# Reading the interface between a minibinder and LptC

A cysteine near the end of a long, greasy helix marks this site on LptC, the periplasmic protein of the LPS export ABC transporter, here from a Flavobacteriales bacterium. The binder is a helical miniprotein of 71 residues. All structures and binding changes below are computed, not measured.

Target sequence: MRTIGILSILTLLLASCSSNRMLFTVDTKQMIEKAGVQVSQVQFYNSEEIVLARQISKEEVKVAEGKVRIENGRNIEEIIIPANTPGICEMNDEKTLKVSFDSGDGKSIPFLVERRNDMVVEGSYFKIGAKEWTRSDRGRRIGKLDYEGNIYNIVRGSEARLMIDKATLNKVNRKTKVAKGRKL

Starting binder: SDIQDKLIKIVKSDDGSAEDIMKKIIKELMSIKDIEELKKIVRVLIKKTSDDNLMLKVMFKQVLSALNELD

Modelled complex:
Amino acid sequence: MRTIGILSILTLLLASCSSNRMLFTVDTKQMIEKAGVQVSQVQFYNSEEIVLARQISKEEVKVAEGKVRIENGRNIEEIIIPANTPGICEMNDEKTLKVSFDSGDGKSIPFLVERRNDMVVEGSYFKIGAKEWTRSDRGRRIGKLDYEGNIYNIVRGSEARLMIDKATLNKVNRKTKVAKGRKL
Amino acid sequence: SDIQDKLIKIVKSDDGSAEDIMKKIIKELMSIKDIEELKKIVRVLIKKTSDDNLMLKVMFKQVLSALNELD
Repeated sequence: MRTIGILSILTLLLASCSSNRMLFTVDTKQMIEKAGVQVSQVQFYNSEEIVLARQISKEEVKVAEGKVRIENGRNIEEIIIPANTPGICEMNDEKTLKVSFDSGDGKSIPFLVERRNDMVVEGSYFKIGAKEWTRSDRGRRIGKLDYEGNIYNIVRGSEARLMIDKATLNKVNRKTKVAKGRKL
Repeated sequence: SDIQDKLIKIVKSDDGSAEDIMKKIIKELMSIKDIEELKKIVRVLIKKTSDDNLMLKVMFKQVLSALNELD
């Protein structure tokens, strides 16, 4: 079991070596900030499709900006953010990055540092966060977040994480060079 | 160990891109079945990777994070 798991992870990591993008970690954030680059200057991408959904009234259907579909006689508005959508960080602190993938007020989505056993590990990722989590009929956790002044359920993408271009990290590396000094 | 010393040499050779070096390292790590030995070796590789090679250092940290989540 562990041997198969180890090989699976290493194989996935080997395949990711050819990707232009990488998951954004706490360590990477610290390196970027140490180099004097603001997180607001970094181009982000979501690692998987995010679908936000809420039930709306018949009156709201007329002004809905998201995709509206009917489910069991209910009008459901969905906001879809495809995988690899470019996003910009609009607010950050030690634990949270709020990233918008679409223009407009109130469209930032929180990404929180992943914690394991109440500890932040150096390689921790920033994963989509919610103001609260509830359980679905199938026992899956469904997060709730604010979007455009309304509360949406995260119906897909509960494991979405932030990514950056590898080229961004290469540019940061060039700015961090330390002079060797000159001695007479 | 012998495998650890081999991997350190690969990292320090700086032969190729960070991705090229990482591919070589991962292929060697696949022969190791003990997760704690893997974590130990990866921690050493992180320390031995120059700060000038941020990409490679970050890649090793991601490997360590993945191994920790497996456990």

At the start, binder helix 2 lies along the target's hydrophobic stretch from L7 to C17, while binder helix 4 reaches target M22, M31 and L169. Each trial swaps binder residues in the running best, initially the starting design.

## Trial 1: L54→R

Is L54→R predicted to bind more strongly than the running best, or more weakly?

Result: More weakly. Binder L54, in helix 4, rests against target M31 and N173. With arginine, no reliable bound arrangement emerges, which suggests that a long, charged side chain suits this partly hydrophobic patch poorly. Leucine stays.

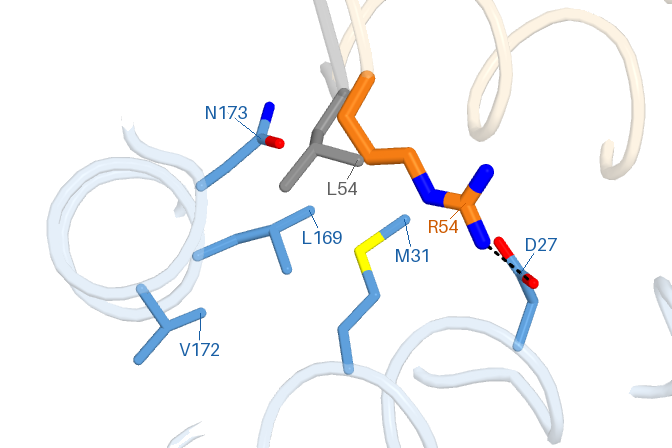
L54→R near target M31, L169, V172 and N173, with the old side chain gray, the new one orange and target residues blue. Here and below, any dashes link polar atoms that lie close in one sampled model; some don't hold up in repeat predictions, and the text doesn't count them.

## Trial 2: K23→F/M30→L/L54→T/E69→Q

Should this variant be expected to gain binding?

Result: No, predicted binding falls sharply. In helix 2, binder K23 lay against target L14 and C17, and binder M30 against target L7, L10 and T11. Position 54 loses its leucine, while binder E69 only grazed target R116. The variant cannot be placed with confidence, and no single swap can be blamed. All are dropped.

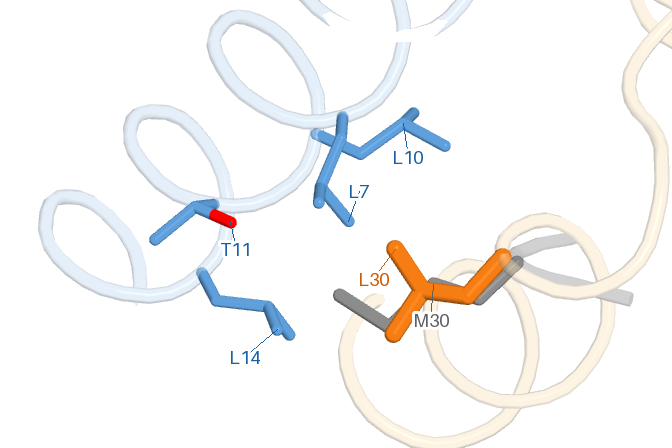
M30→L beside target L7, L10, T11 and L14.

## Trial 3: E19→G/Q62→A/E69→H/L70→Q

Up, down or flat: predicted binding after these swaps?

Result: Far down, with no dependable model of the complex. Glycine cannot keep binder E19's salt bridge to target K166, and glutamine puts a polar group where binder L70 met target G5, I6 and I9. Either could matter, though neither is isolated. Binder Q62 and E69 had only marginal contacts. The starting design stands.

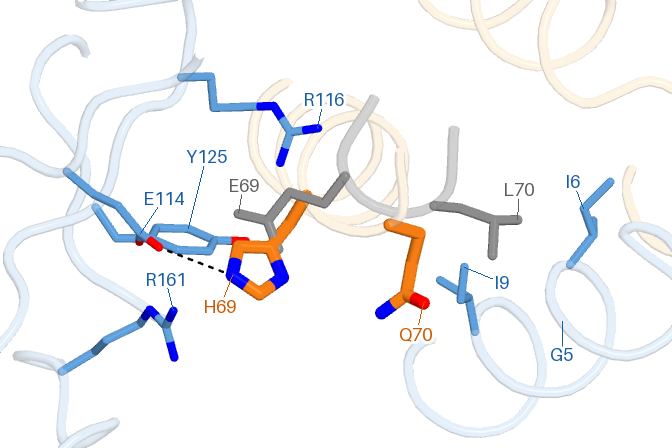
L70→Q and E69→H with target G5, I6, I9, R116, Y125 and R161.

## Trial 4: I35→K

Is I35→K a predicted downgrade from the running best?

Result: No, essentially a lateral move. Binder I35, in helix 3, merely brushes target R2 and I6, and lysine still brushes I6. The salt bridge from binder D71 to target R2 disappears at no evident cost, so this edge seems forgiving. The swap is not kept.

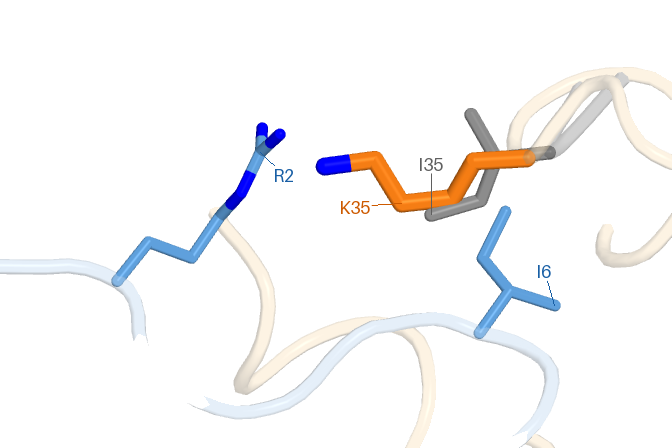
I35→K next to target R2 and I6.

## Trial 5: E19→D/I32→V/I35→L/S65→G

Which better describes this variant in the predictions: a stronger binder or a weaker one?

Result: A stronger binder. The shorter binder D19 keeps the salt bridge to target K166 and adds contact with target C17. Binder L35 now sits firmly against target I6, which loop residue V32 only skims, as isoleucine did. Binder G65 grazes target E122, where serine had no lasting contact, and the bridge from binder D71 to target R2 goes.

Closer packing may explain the gain, but the credit cannot be divided. All four swaps enter the running best.

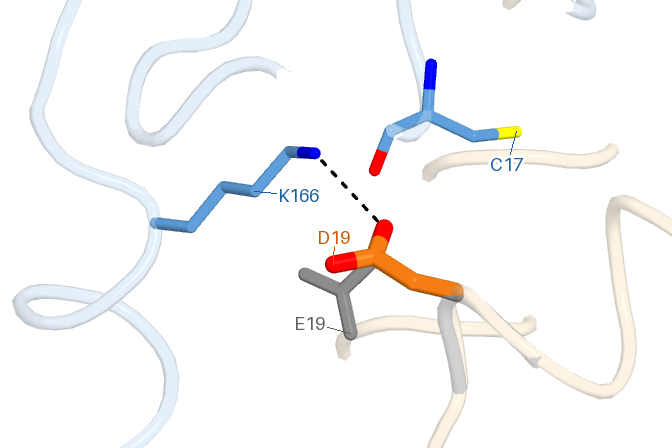
E19→D with target C17 and K166.

## Trial 6: K27→Q

Does K27→Q count as a predicted gain of binding?

Result: No, it is neutral. Lysine and glutamine at this helix 2 position both lean on target L14, so the charge appears dispensable. A new contact between binder E69 and target Y125 brings no clear benefit. Lysine stays.

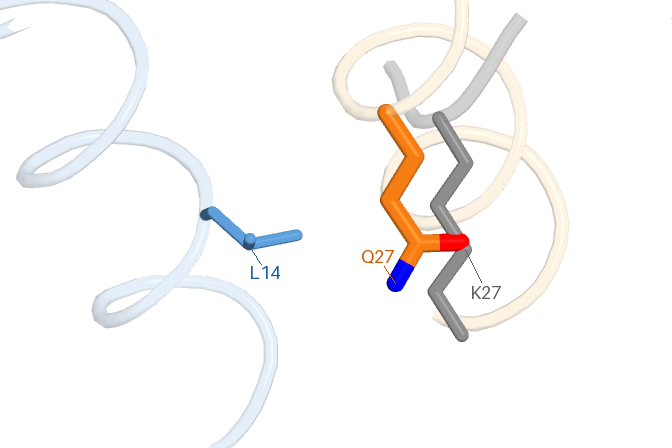
K27→Q beside target L14.

## Trial 7: L35→Y/L38→M/L54→N/L64→R

Does computed binding go up, go down or stay flat with these swaps?

Result: Down, despite new contacts. In helix 3, binder Y35 and M38 keep target I6 and add R2 and L10, respectively. Binder N54 retains leucine's neighbours and hydrogen-bonds to target N173, while binder R64 turns a faint touch on target E122 into a salt bridge.

Meanwhile, binder K27 loses target L14 and binder M30 loses target T11. The polar additions may not repay poorer packing, but the cause is unresolved. Nothing is carried forward.

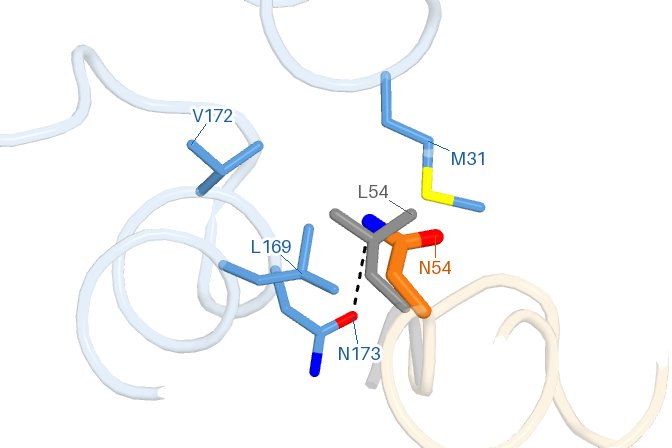
L54→N among target M31, L169, V172 and N173.

## Trial 8: L38→I

Should L38→I be considered a downgrade in predicted binding?

Result: No, a sideways step. Isoleucine covers target I6 just as leucine does, so either branched hydrophobic side chain seems to serve. The running best is unchanged.

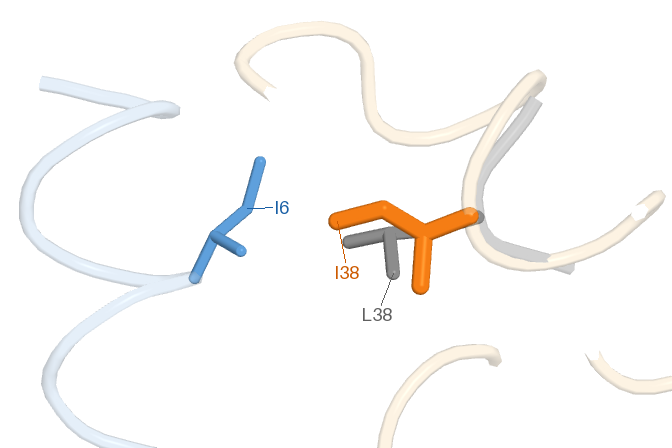
L38→I against target I6.

## Trial 9: L38→M

Is the L38→M variant modelled as a stronger binder or a weaker one?

Result: A weaker one. Methionine keeps target I6 and reaches L10, and binder N68 picks up target V121, so the contacts do not explain the decline. Perhaps a flexible, unbranched chain fits less well than leucine or isoleucine. The swap may also have contributed to the loss in trial 7, and it is discarded.

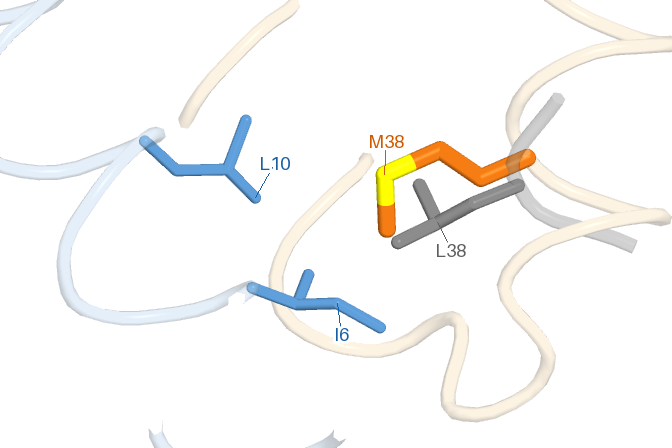
L38→M with target I6 and L10.

## Trial 10: K27→N

Is K27→N expected to gain binding?

Result: No, predicted binding holds level. The shorter asparagine hardly reaches target L14, while binder N68 gains contact with target V121. Together with the glutamine variant, this suggests that position 27 contributes little. Lysine again stays.

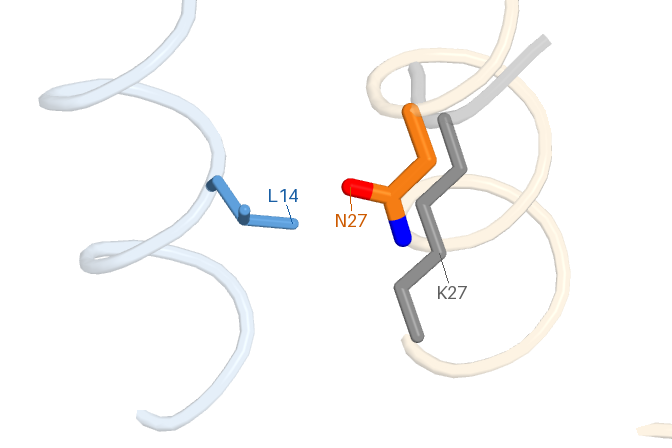
K27→N near target L14.

## Trial 11: Q62→N

Up, down or flat: modelled binding after Q62→N?

Result: Flat. In the running best, binder Q62 in helix 4 hydrogen-bonds to the backbone of target L23, and asparagine preserves that bond. Its own backbone also bonds to target Y125, which binder E69 now contacts too. Either amide appears adequate, and glutamine is retained.

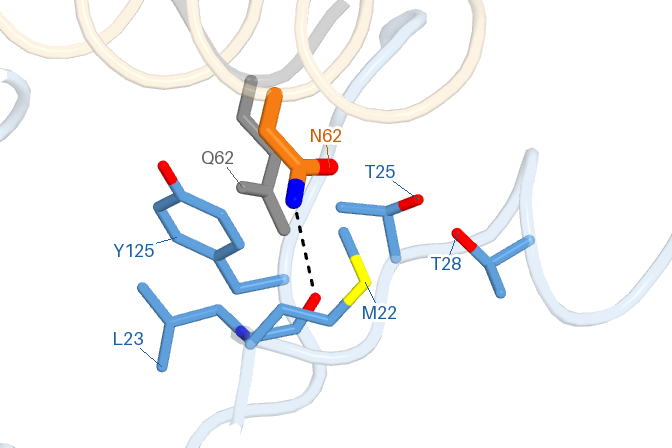
Q62→N with target M22, L23, T25 and Y125.

## Trial 12: V58→A

Do the predictions make V58→A a downgrade?

Result: No, a large upgrade. Binder V58, in helix 4, presses on target M22, M31 and L169, of which alanine keeps only M31. Elsewhere, binder K57 gains target M31 and binder E69 gains target Y125.

A plausible reading is that valine crowds this spot, and that a lone methyl group lets the helix settle better. Alanine also favors helices more than valine does. This variant becomes the running best.

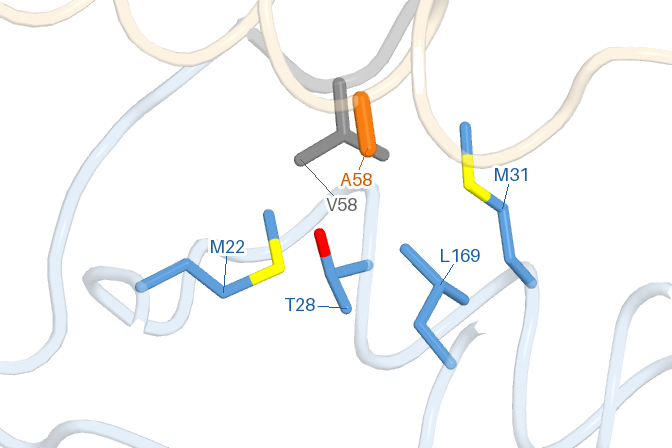
V58→A among target M22, T28, M31 and L169.

## Trial 13: K61→Y

Should K61→Y be expected to bind more strongly or more weakly?

Result: More strongly. Binder K61, a turn further along helix 4, forms salt bridges with target D27 and E122. Tyrosine gives these up but lies against both residues, as well as target T25 and M31. Binder R43 now pairs with target E122. Binder A58 shifts from target M31 to M22 and T28, while binder M55 loses target M22.

The broad ring probably fills this surface better, with the arginine making up some of the lost charge pairing. Tyrosine joins the running best.

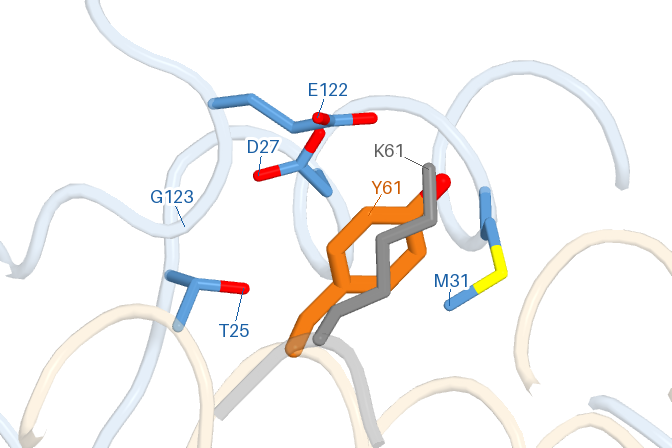
K61→Y with target T25, D27, M31 and E122.

## Trial 14: G65→W

Is G65→W a gain-of-binding variant by prediction?

Result: No, it loses heavily. Binder G65, in helix 4, lightly touches target G123 and Y125. Tryptophan spreads over these and target E114, R116, V121 and S124, and binder E69 gains a salt bridge to target R116.

However, binder A58 loses target T28, and binder Y61 loses target T25 and M31. The bulky ring seems to pry the helix from its seat. Glycine stays.

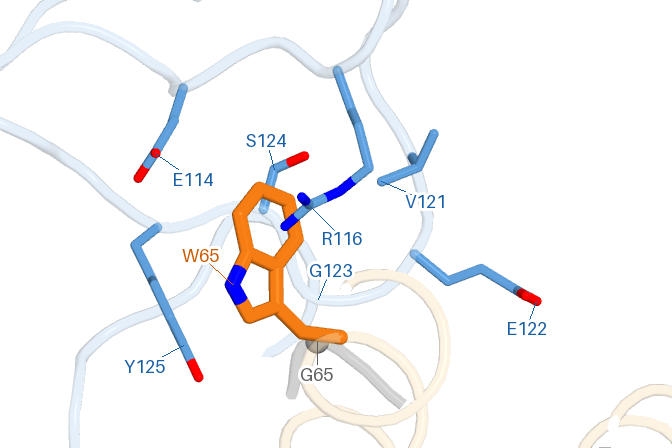
G65→W with target E114, R116, V121, G123, S124 and Y125.

## Trial 15: I26→W/Q62→V/V63→W/G65→N

Where does predicted binding go after these swaps: up, down or nowhere?

Result: Steeply down. Binder W26 keeps isoleucine's contacts with target L10, L13 and L14, and binder W63 keeps valine's with L13. Both add hydrogen bonds, as does binder N65, to target G123 and Y125. But binder V62 gives up glutamine's bonds to target L23 and Y125.

In helix 2, binder M22 loses target C17, and binder K23 and K27 lose target L14. Added bulk may be pushing the helices apart, though no swap is isolated. None is kept.

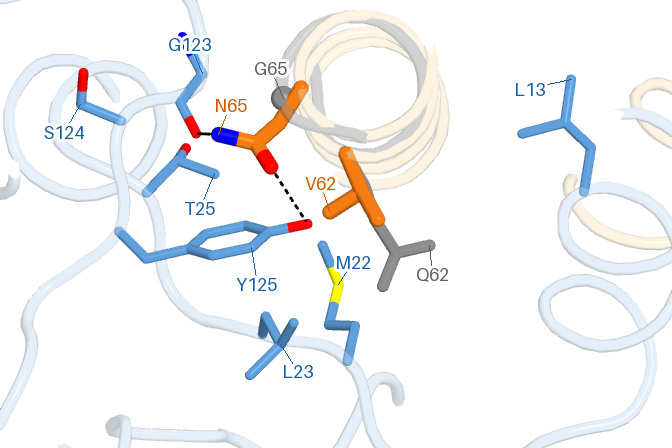
Q62→V and G65→N with target M22, L23, G123 and Y125.

## The overall best

The best design comes from trial 13 and carries E19→D/I32→V/I35→L/V58→A/K61→Y/S65→G. It is predicted to bind far better than the start, with a confidently modelled interface.

Final binder: SDIQDKLIKIVKSDDGSADDIMKKIIKELMSVKDLEELKKIVRVLIKKTSDDNLMLKAMFYQVLGALNELD

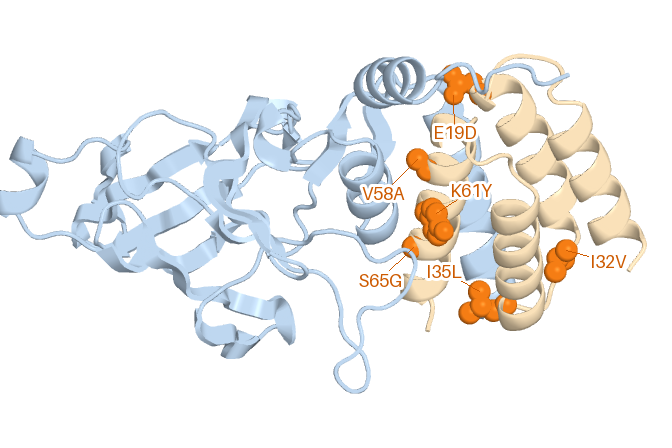
The final complex, with the target pale blue, the binder pale orange and side chains that differ from the start as orange spheres.

## What this target wants

Along the target's first helix, the predictions favor hydrophobic cover from binder M22, I26, M30, L35, V63 and L70, with leucine or isoleucine at 38. Around target M22, T25, T28 and M31, they favor a small side chain at binder position 58 and a tyrosine ring at 61, the two gains traced to single swaps. Leucine at 54 completes the patch on target M31.

The best models also keep an acid at binder 19 facing target K166, an amide at 62 for the backbone of target L23, and glycine at 65, though these preferences are less firmly established. Binder position 27 tolerates several polar side chains.

The predictions argue against arginine at binder 54, methionine at 38 and tryptophan at 65, and less certainly against other polar residues at 54 or tryptophans at 26 and 63. Above all, they disfavor new contacts that come at the expense of existing close packing.